# Designing a minibinder for an Actinomycetes dihydrofolate reductase family protein

Target sequence: MGRLIVQMQMSVDGYVEASDPTVSWQLWDWGADWPWDRPLRDRFNATFERADAILLSRPMVEEGYLAHWAGIADAMDAQSDFRFAHRITELDKVVLSSRPIVSHWERTTVVPGGFLAGVESLKADDRTYVTFGGVGFVSALIDVGAVDELELFINPAAAGGGRSIFPPRGIALELLESAGFASGIVVNRYRSAAARAPHSGRGRAAAADRASANIRNSVGVRPE

Starting binder: MSEEDKEELRELFREFHKLYKRFDRLFGDDPFDDDPEGDEETREYRREFREYQRKLEEFRKKLR

In silico complex, binder last:
């Protein structure tokens, strides 16, 4: 059965995008200067090395994401910290879309039949998929129970408000691994309990009817 | 790669970073929301991204 891993950065207060675009909450904002410690950069890359395929939305394919990383892969040594860009170009890409799209990207398959049929299709094979955004696509995947594992890079900042990948009803998670890194990021890997109920404890659901904690905190890191 | 090329690459990444912040806000893909044309902000993003793509392609050609 196919396995789907979500890999994303997140603020300590649970957001993947800040409401205020001037709030700097990510130590690494996808730029060329990657200030994470080397073990953390290696950890980020390792997920792409484990994957058999990448799951993408239409905008990730058509609105610039692939074009950027393909260009970086052409410019960078495959042994660099940016070796995940090479993996993005090398891996099979599977696109879920409710609309017809034409892709000129190599190793790219557009799955017909809409979002839910596409999720069933990827679950029917034996491949490990990784996906990493956008927020709406990942949120929809979590809401339908498609996500097996979350790998969250928790940045040492609160965004103060923004967009969450988690549904308002809440979900239960099982911790698989937690590791702190010298840069101040904690990587948490969770099994999503959407496929099955949590087994431990009383079974009382977490605060499923509560939104993620919304803590107003402005942590300013001056850009440049 | 030369030091000048590395600096140009950093600038390209900076341009992409600005676009990526807008990308995630504009295209947080919702399979239940079907607005393929987008608003004026989306069209502006697409114009700016095409300009970035041209710069990136020119940079790649210099490295060949």
């Amino acid at each position: 059965m196919g396995r789907l891993i979500v890999q994303m950065q997140m603020s300590v207060d649970g957001y993947v995008e800040a409401s205020d675009p001037t709030v700097s909450w990510q130590l690494w904002d996808w730029g060329a200067d990657w200030p994470w410690d080397r073990p953390l950069r290696d950890r980020f890359n390792a997920t792409f090395e484990r994957a058999d395929a990448i799951l993408l939305s239409r905008p990730m394919v058509e609105e610039g994401y692939l074009a950027h990383w393909a260009g970086i892969a052409d410019a960078m040594d495959a042994q660099s910290d940016f070796r995940f860009a090479h993996r993005i170009t090398e891996l099979d890409k599977v696109v879920l879309s409710s609309r017809p799209i034409v892709s000129h990207w190599e190793r790219t398959t557009v799955v017909p039949g809409g979002f839910l049929a596409g999720v069933e299709s990827l679950k029917a094979d034996d491949r490990t998929y990784v996906t990493f955004g956008g927020v709406g696509f990942v949120s929809a995947l979590i809401d339908v129970g498609a996500v097996d594992e979350l790998e969250l890079f928790i940045n040492p900042a609160a965004a103060g408000g923004g967009r969450s990948i988690f549904p308002p009803r809440g979900i239960a998670l099982e911790l698989l691994e937690s590791a702190g890194f010298a840069s101040g990021i904690v990587v948490n890997r969770y099994r999503s309990a959407a496929a099955r109920a949590p087994h431990s404890g009383r079974g009382r659901a977490a605060a499923a009817d509560r939104a993620s904690a919304n803590i107003r905190n402005s942590v300013g890191v001056r850009p440049e | 790669m030369s030091e000048e090329d590395k600096e140009e690459l950093r600038e390209l990444f900076r341009e992409f970073h600005k676009l990526y912040k807008r990308f995630d806000r504009l295209f947080g893909d919702d399979p239940f929301d079907d607005d393929p044309e987008g608003d004026e902000e989306t069209r502006e993003y697409r114009r700016e991204f095409r300009e970035y793509q041209r710069k990136l392609e020119e940079f790649r050609k210099k490295l060949r």

All structures here are modelled, and all effects on binding are computed from them rather than measured.

## Y20V+F23R+D24S

Problem: In which direction does Y20V+F23R+D24S push predicted binding?

Solution: Downward, so the starting binder remains the parent sequence. In its first helix, Y20 rests against target Y65, and F23 against target P59, M60 and E63, while D24 sits near the like charge of target E17. The mutant cannot be placed reliably on the target. Lost aromatic packing may contribute, but no single mutation can be blamed.

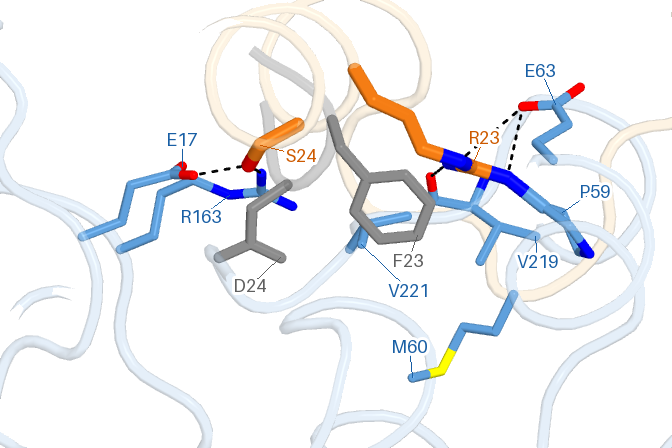
F23R+D24S near target E17, P59, M60 and E63, with old side chains in gray, new ones in orange and target residues in blue. In every panel, a dashed line is a polar contact in that particular model; a bond that most other predictions lack is treated as absent in the text.

## Q53M

Problem: Suppose Q53M is introduced into the binder. What happens to its binding?

Solution: It is predicted to improve, and this mutant becomes the parent sequence. Q53, in the second helix, only grazes target A67, whereas methionine packs against it. A flexible nonpolar chain probably suits alanine's methyl group better than an amide does. Binder F59 also gains contact with target A75.

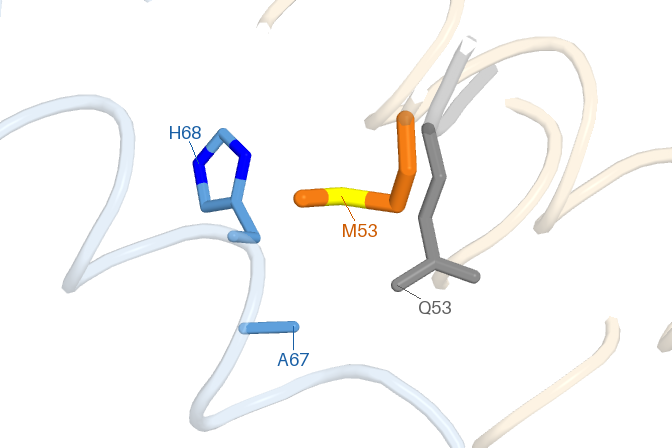
Q53M beside target A67 and H68.

## P36H+F49V

Problem: Does P36H+F49V help or hurt the modelled interaction?

Solution: Neither, really, and the parent sequence stays. Loop residue P36 only brushes target R99, and histidine finds no lasting partner. In the second helix, valine gives up the packing of F49 on target G64 and A67, while binder Y52 gains packing on target H68, perhaps compensating.

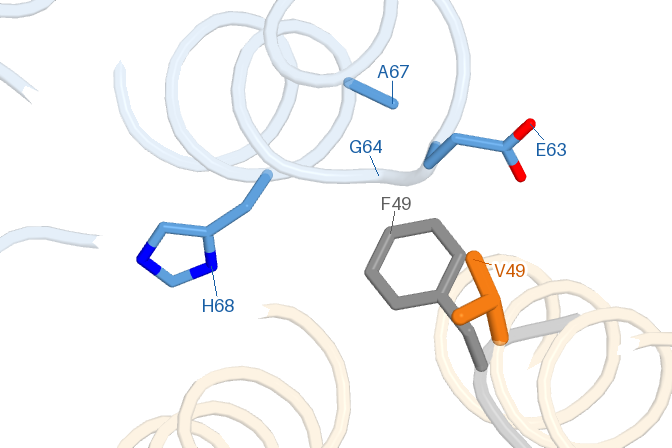
F49V near target E63, G64, A67 and H68.

## F13W+P31T+Y45F

Problem: Should F13W+P31T+Y45F be considered a gain-of-binding mutant?

Solution: No, it is predicted to lose binding and is dropped. W13 retains the first-helix contacts of F13, including target W30, W69, I72 and F82, and adds a hydrogen bond to the W30 backbone. However, T31 loses the loop's contact with target I215, and F45 lacks the hydroxyl that bonds to the backbone of target E63. The binder shifts, and these losses may outweigh the new bond.

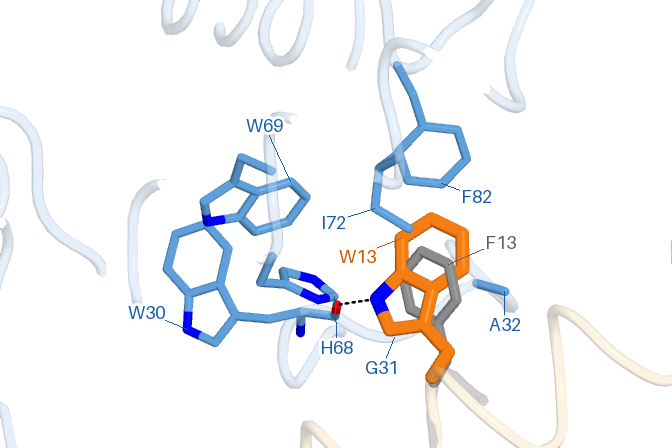
F13W among target W30, W69, I72 and F82.

## R10E+G28L+R60Y

Problem: Does R10E+G28L+R60Y leave binding intact?

Solution: No, it impairs predicted binding, so the parent sequence stands. Each helix loses a salt bridge, from R10 to target D33 and from R60 to target D74, although Y60 still packs there. In the loop, G28L trades a backbone hydrogen bond with target G136 for contact with target G134, and the binder moves. Removing positive charges opposite two aspartates is a plausible cost.

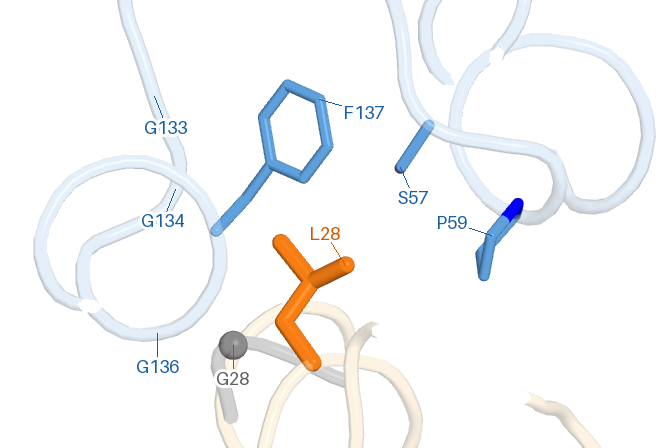
G28L near target G134, G136 and F137.

## F13T+F16L+P31I

Problem: Which way does F13T+F16L+P31I move predicted binding?

Solution: Sharply downward, and it is discarded. In the parent sequence, F13 nestles among target W30, W69, I72 and F82, F16 meets target H68, and P31 meets target I215. The mutant has no dependable bound structure. Shrinking two neighbouring aromatics while freeing the loop from proline's constraint may remove too much support at once.

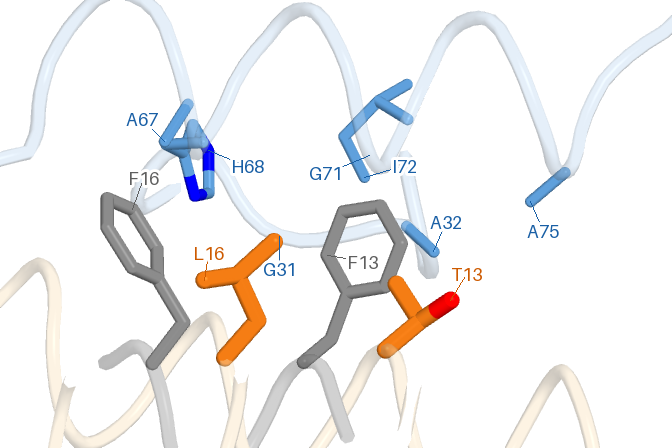
F13T+F16L near target G31, A32, H68 and I72.

## Y20V+P36Y

Problem: Suppose the binder carries Y20V+P36Y. What becomes of its binding?

Solution: Little change is predicted, and neither mutation is kept. Valine loses the contact between Y20 and target Y65, while Y36 finds no steady partner in place of proline's light touch on target R99. The contact at binder position 20 therefore seems dispensable, which points toward F23R or D24S as the cause of the first mutant's decline.

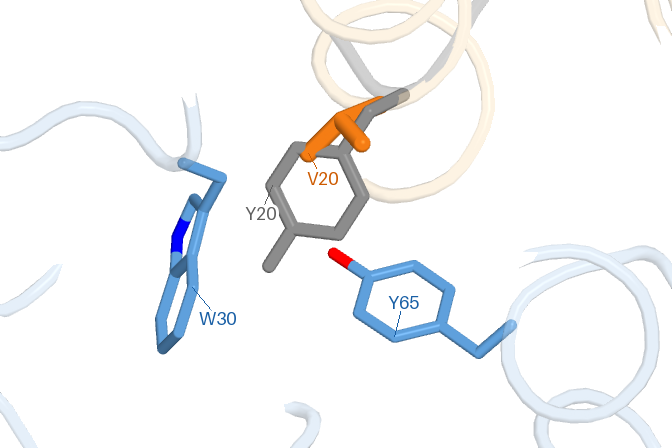
Y20V near target W30 and Y65.

## R10W+F23W+D30Q

Problem: Is R10W+F23W+D30Q expected to help or hurt the interaction?

Solution: Hurt, so the parent sequence is retained. W10 lies against target A32 but cannot replace arginine's salt bridge to target D33. W23 gains a hydrogen bond to the backbone of target P59 and loses target Y65, while loop position 30 makes only glancing contacts before and after. The binder shifts, and its D33 loses a salt bridge to target R58. Lost charge pairs and added bulk could both contribute.

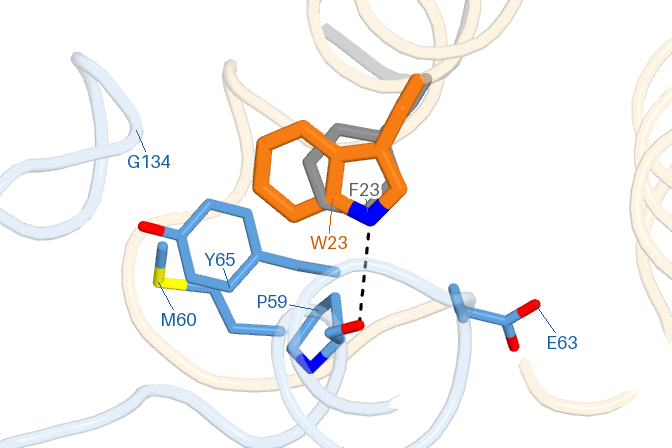
F23W beside target P59, M60, E63 and Y65.

## H17D+F32E

Problem: Does H17D+F32E count as a gain-of-binding mutant?

Solution: Yes, it gains predicted binding and becomes the parent sequence. In the first helix, H17D exchanges a hydrogen bond to target D29 for a salt bridge to target R222. In the loop, E32 only skims target S98, G114 and F115, where F32 packs. The binder repositions, pairing its D24 with target R163. The new charge pairs may outweigh the lost packing, though neither mutation is tested alone.

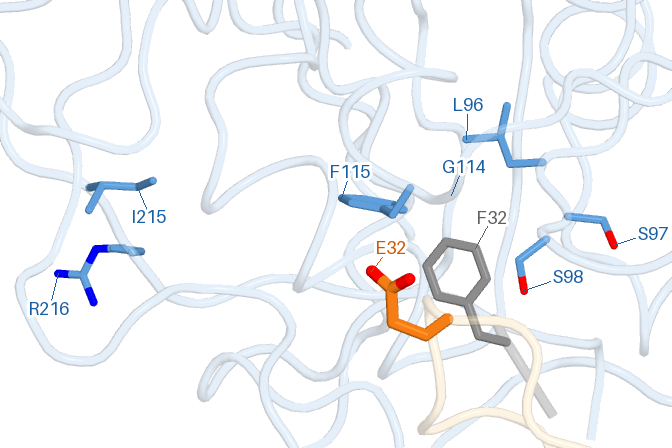
F32E near target S98, G114 and F115.

## R10K+D17T+M53I

Problem: Is binding preserved with R10K+D17T+M53I?

Solution: No, computed binding weakens, and the mutant is set aside. K10 maintains the salt bridge to target D33, but T17 swaps the one to target R222 for a hydrogen bond to the backbone of target D29. I53 touches target A67 without reaching target H68 as methionine does. Binder D24 also loses its pairing with target R163, so weaker charge attraction is one possible explanation.

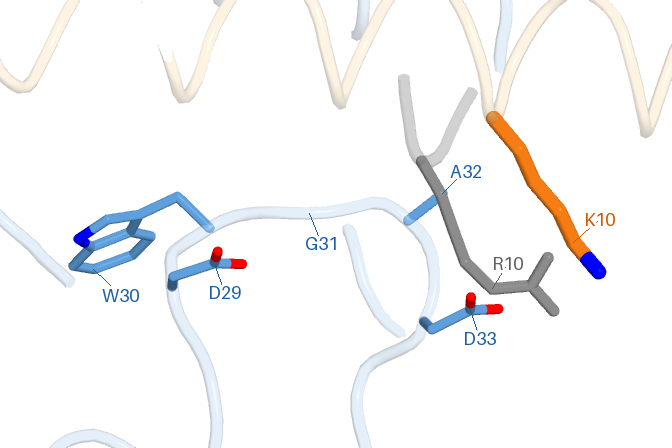
R10K near target A32 and D33.

## F13Q+D30I+R60K

Problem: In which direction does F13Q+D30I+R60K push computed binding?

Solution: Upward, and all three mutations enter the parent sequence. Q13 keeps target W30 and adds target D29, but leaves the rest of phenylalanine's largely hydrophobic patch. Binder F16 now reaches W30 too. Where binder D30 has no steady partner, I30 packs against target F115, a good nonpolar match. K60 retains arginine's contacts with target D74 and A75 and forms a salt bridge to D74. Together, these gains may more than repay the lost ring.

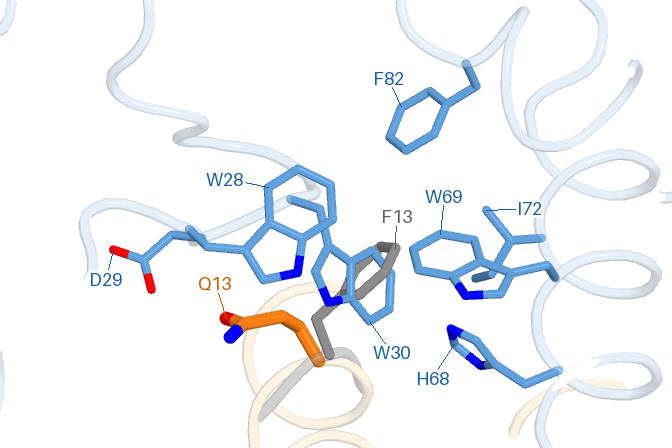
F13Q among target D29, W30, W69, I72 and F82.

## F23M

Problem: Suppose F23M is made alone. How does binding respond?

Solution: It is expected to change very little, so the parent sequence keeps F23. Methionine covers the same target residues, P59, M60 and E63, although a few contacts elsewhere lapse. This site appears to accept a flexible hydrophobic chain as readily as a phenyl ring.

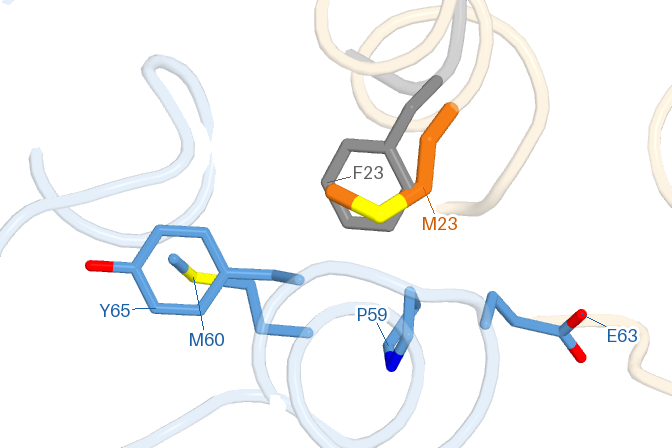
F23M beside target P59, M60, E63 and Y65.

## L9F+D17H

Problem: Does L9F+D17H help or hurt the predicted interaction?

Solution: It hurts badly and is not kept. In the first helix, L9 touches target G31, A32 and M76, whereas the larger F9 leaves A32 and reaches target I72 and F82. D17, which now hydrogen-bonds to target W30, gives way to a histidine with only faint contacts. Binder D34 also loses its salt bridge to target R58. The extra hydrophobic contact apparently cannot offset these polar losses.

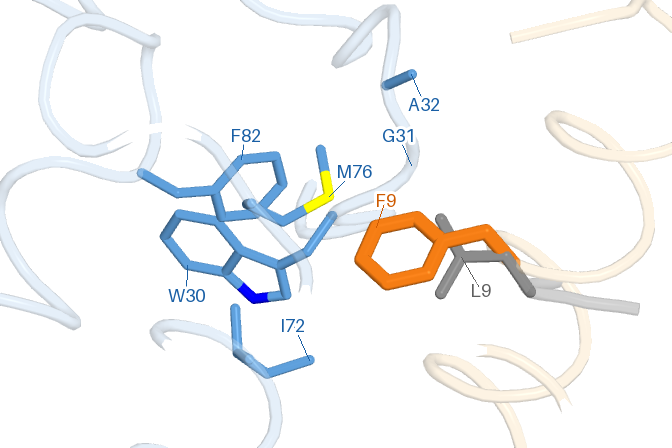
L9F near target G31, A32, I72, M76 and F82.

## K18R+F23M+R64K

Problem: Should K18R+F23M+R64K be called a gain-of-binding mutant?

Solution: No, the predicted effect is neutral, and the parent sequence is unchanged. Binder positions 18, in the first helix, and 64, at the chain's end, stay positive and have no lasting target contact with either side chain. M23 again covers target P59, M60 and E63, consistent with F23M alone.

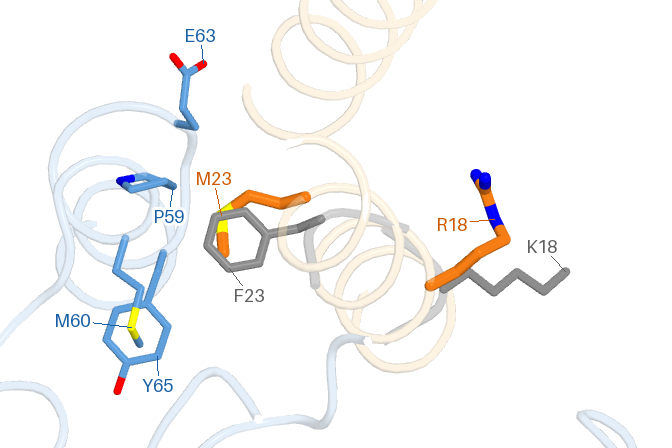
K18R+F23M, shown with target P59, M60, E63 and Y65.

## D24E+E32R+R46S

Problem: Does D24E+E32R+R46S leave binding intact?

Solution: No, predicted binding falls steeply, and the mutant is rejected. D24 bonds to the backbone of target V135 and pairs with target R163. The longer glutamate loses both yet stays near the like charge of target E17, suggesting that reach matters as well as charge. R32 loses the hold that E32 now has on target G114 and F115, and S46 loses the second helix's salt bridge to target E63. The binder shifts and its I30 and P31 shed contacts, so the blame may be shared.

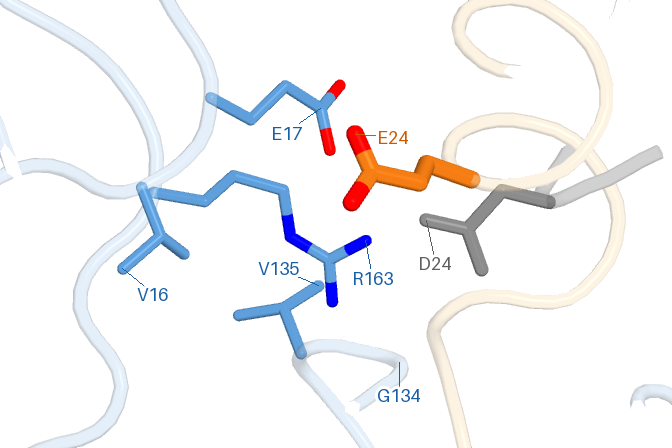
D24E near target E17, G134, V135 and R163.

## R10Q+Q13N+Y20L

Problem: Where does R10Q+Q13N+Y20L take predicted binding?

Solution: Far downward, so the parent sequence holds. Q10 trades the salt bridge to target D33 for hydrogen bonds to target D29. N13 keeps glutamine's packing and adds hydrogen bonds to target W28, D29 and W30, while L20 still meets target Y65. However, the binder moves, breaking the bonds from its D17 to target W30 and its D24 to target V135. The new hydrogen bonds seem a poor exchange for those they displace.

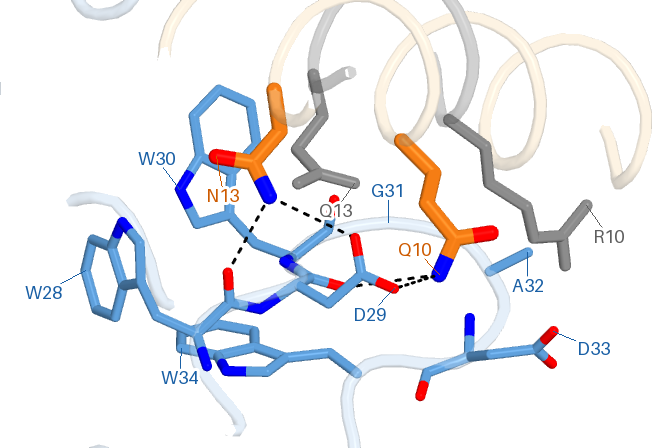
R10Q+Q13N along target W28, D29, W30 and D33.

## L12I

Problem: Suppose L12I is introduced. What happens to binding?

Solution: It is predicted to weaken greatly, and L12 stays. Neither side chain has a steady target contact, so direct contacts do not explain this. Isoleucine branches next to the backbone and favors helices less than leucine, which may disturb the first helix. Elsewhere, binder Q13, D17 and Y52 lose interactions with target D29, W30 and H68, respectively.

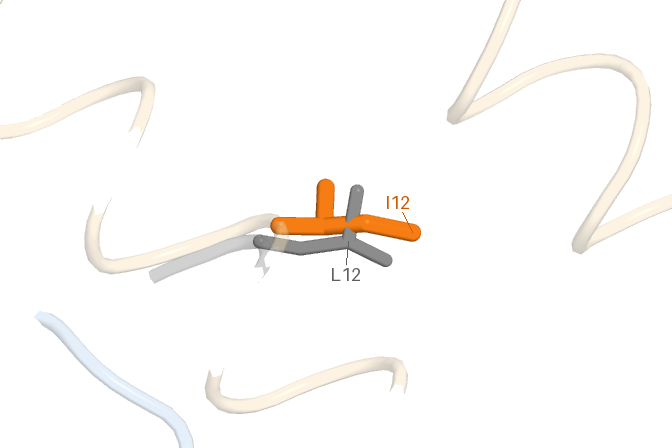
L12I, with no target residue close enough to be drawn.

## What this target wants from a binder

The best design carries H17D+F32E, F13Q+D30I+R60K and Q53M. It is predicted to bind far better than the starting binder, with a confidently modelled interface.

Final sequence: MSEEDKEELRELQREFDKLYKRFDRLFGDIPEDDDPEGDEETREYRREFREYMRKLEEFKKKLR

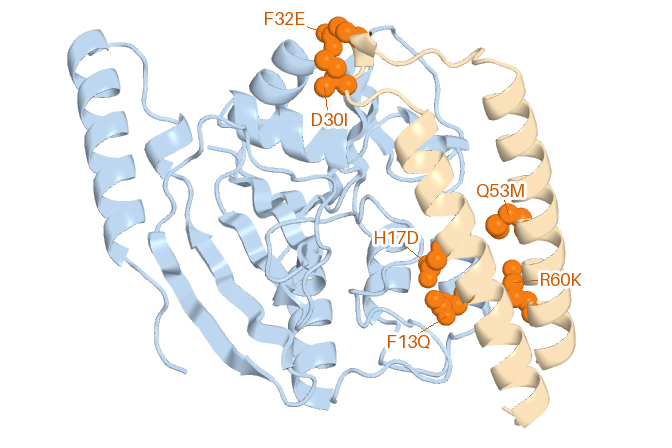
The final complex, with the target in pale blue, the binder in pale orange and side chains that differ from the start as orange spheres.

The predictions favor charged binder residues opposite complementary target partners: R10 with target D33, D24 with target R163, D34 with target R58, R46 with target E63, and K60 with target D74. They also favor aspartate at binder position 17, bonding to target W30, and tyrosine at 45, whose hydroxyl can reach the backbone of target E63.

For packing, they favor methionine at 53 against target A67 and H68, the only gain traced to a single mutation. Binder position 23 takes phenylalanine or methionine over target P59 and M60. The loop's I30, P31 and E32 gather around target F115, while binder Q13 and F16 meet target W30. Binder positions 18, 20, 36, 49 and 64 appear more forgiving.

The predictions disfavor mutants that break the salt bridges or pull the loop off the target, even when they add bulk or hydrogen bonds elsewhere, though this evidence comes from combined mutations. They also strongly disfavor isoleucine at binder position 12, a reminder that a conservative mutation without target contacts can still be costly.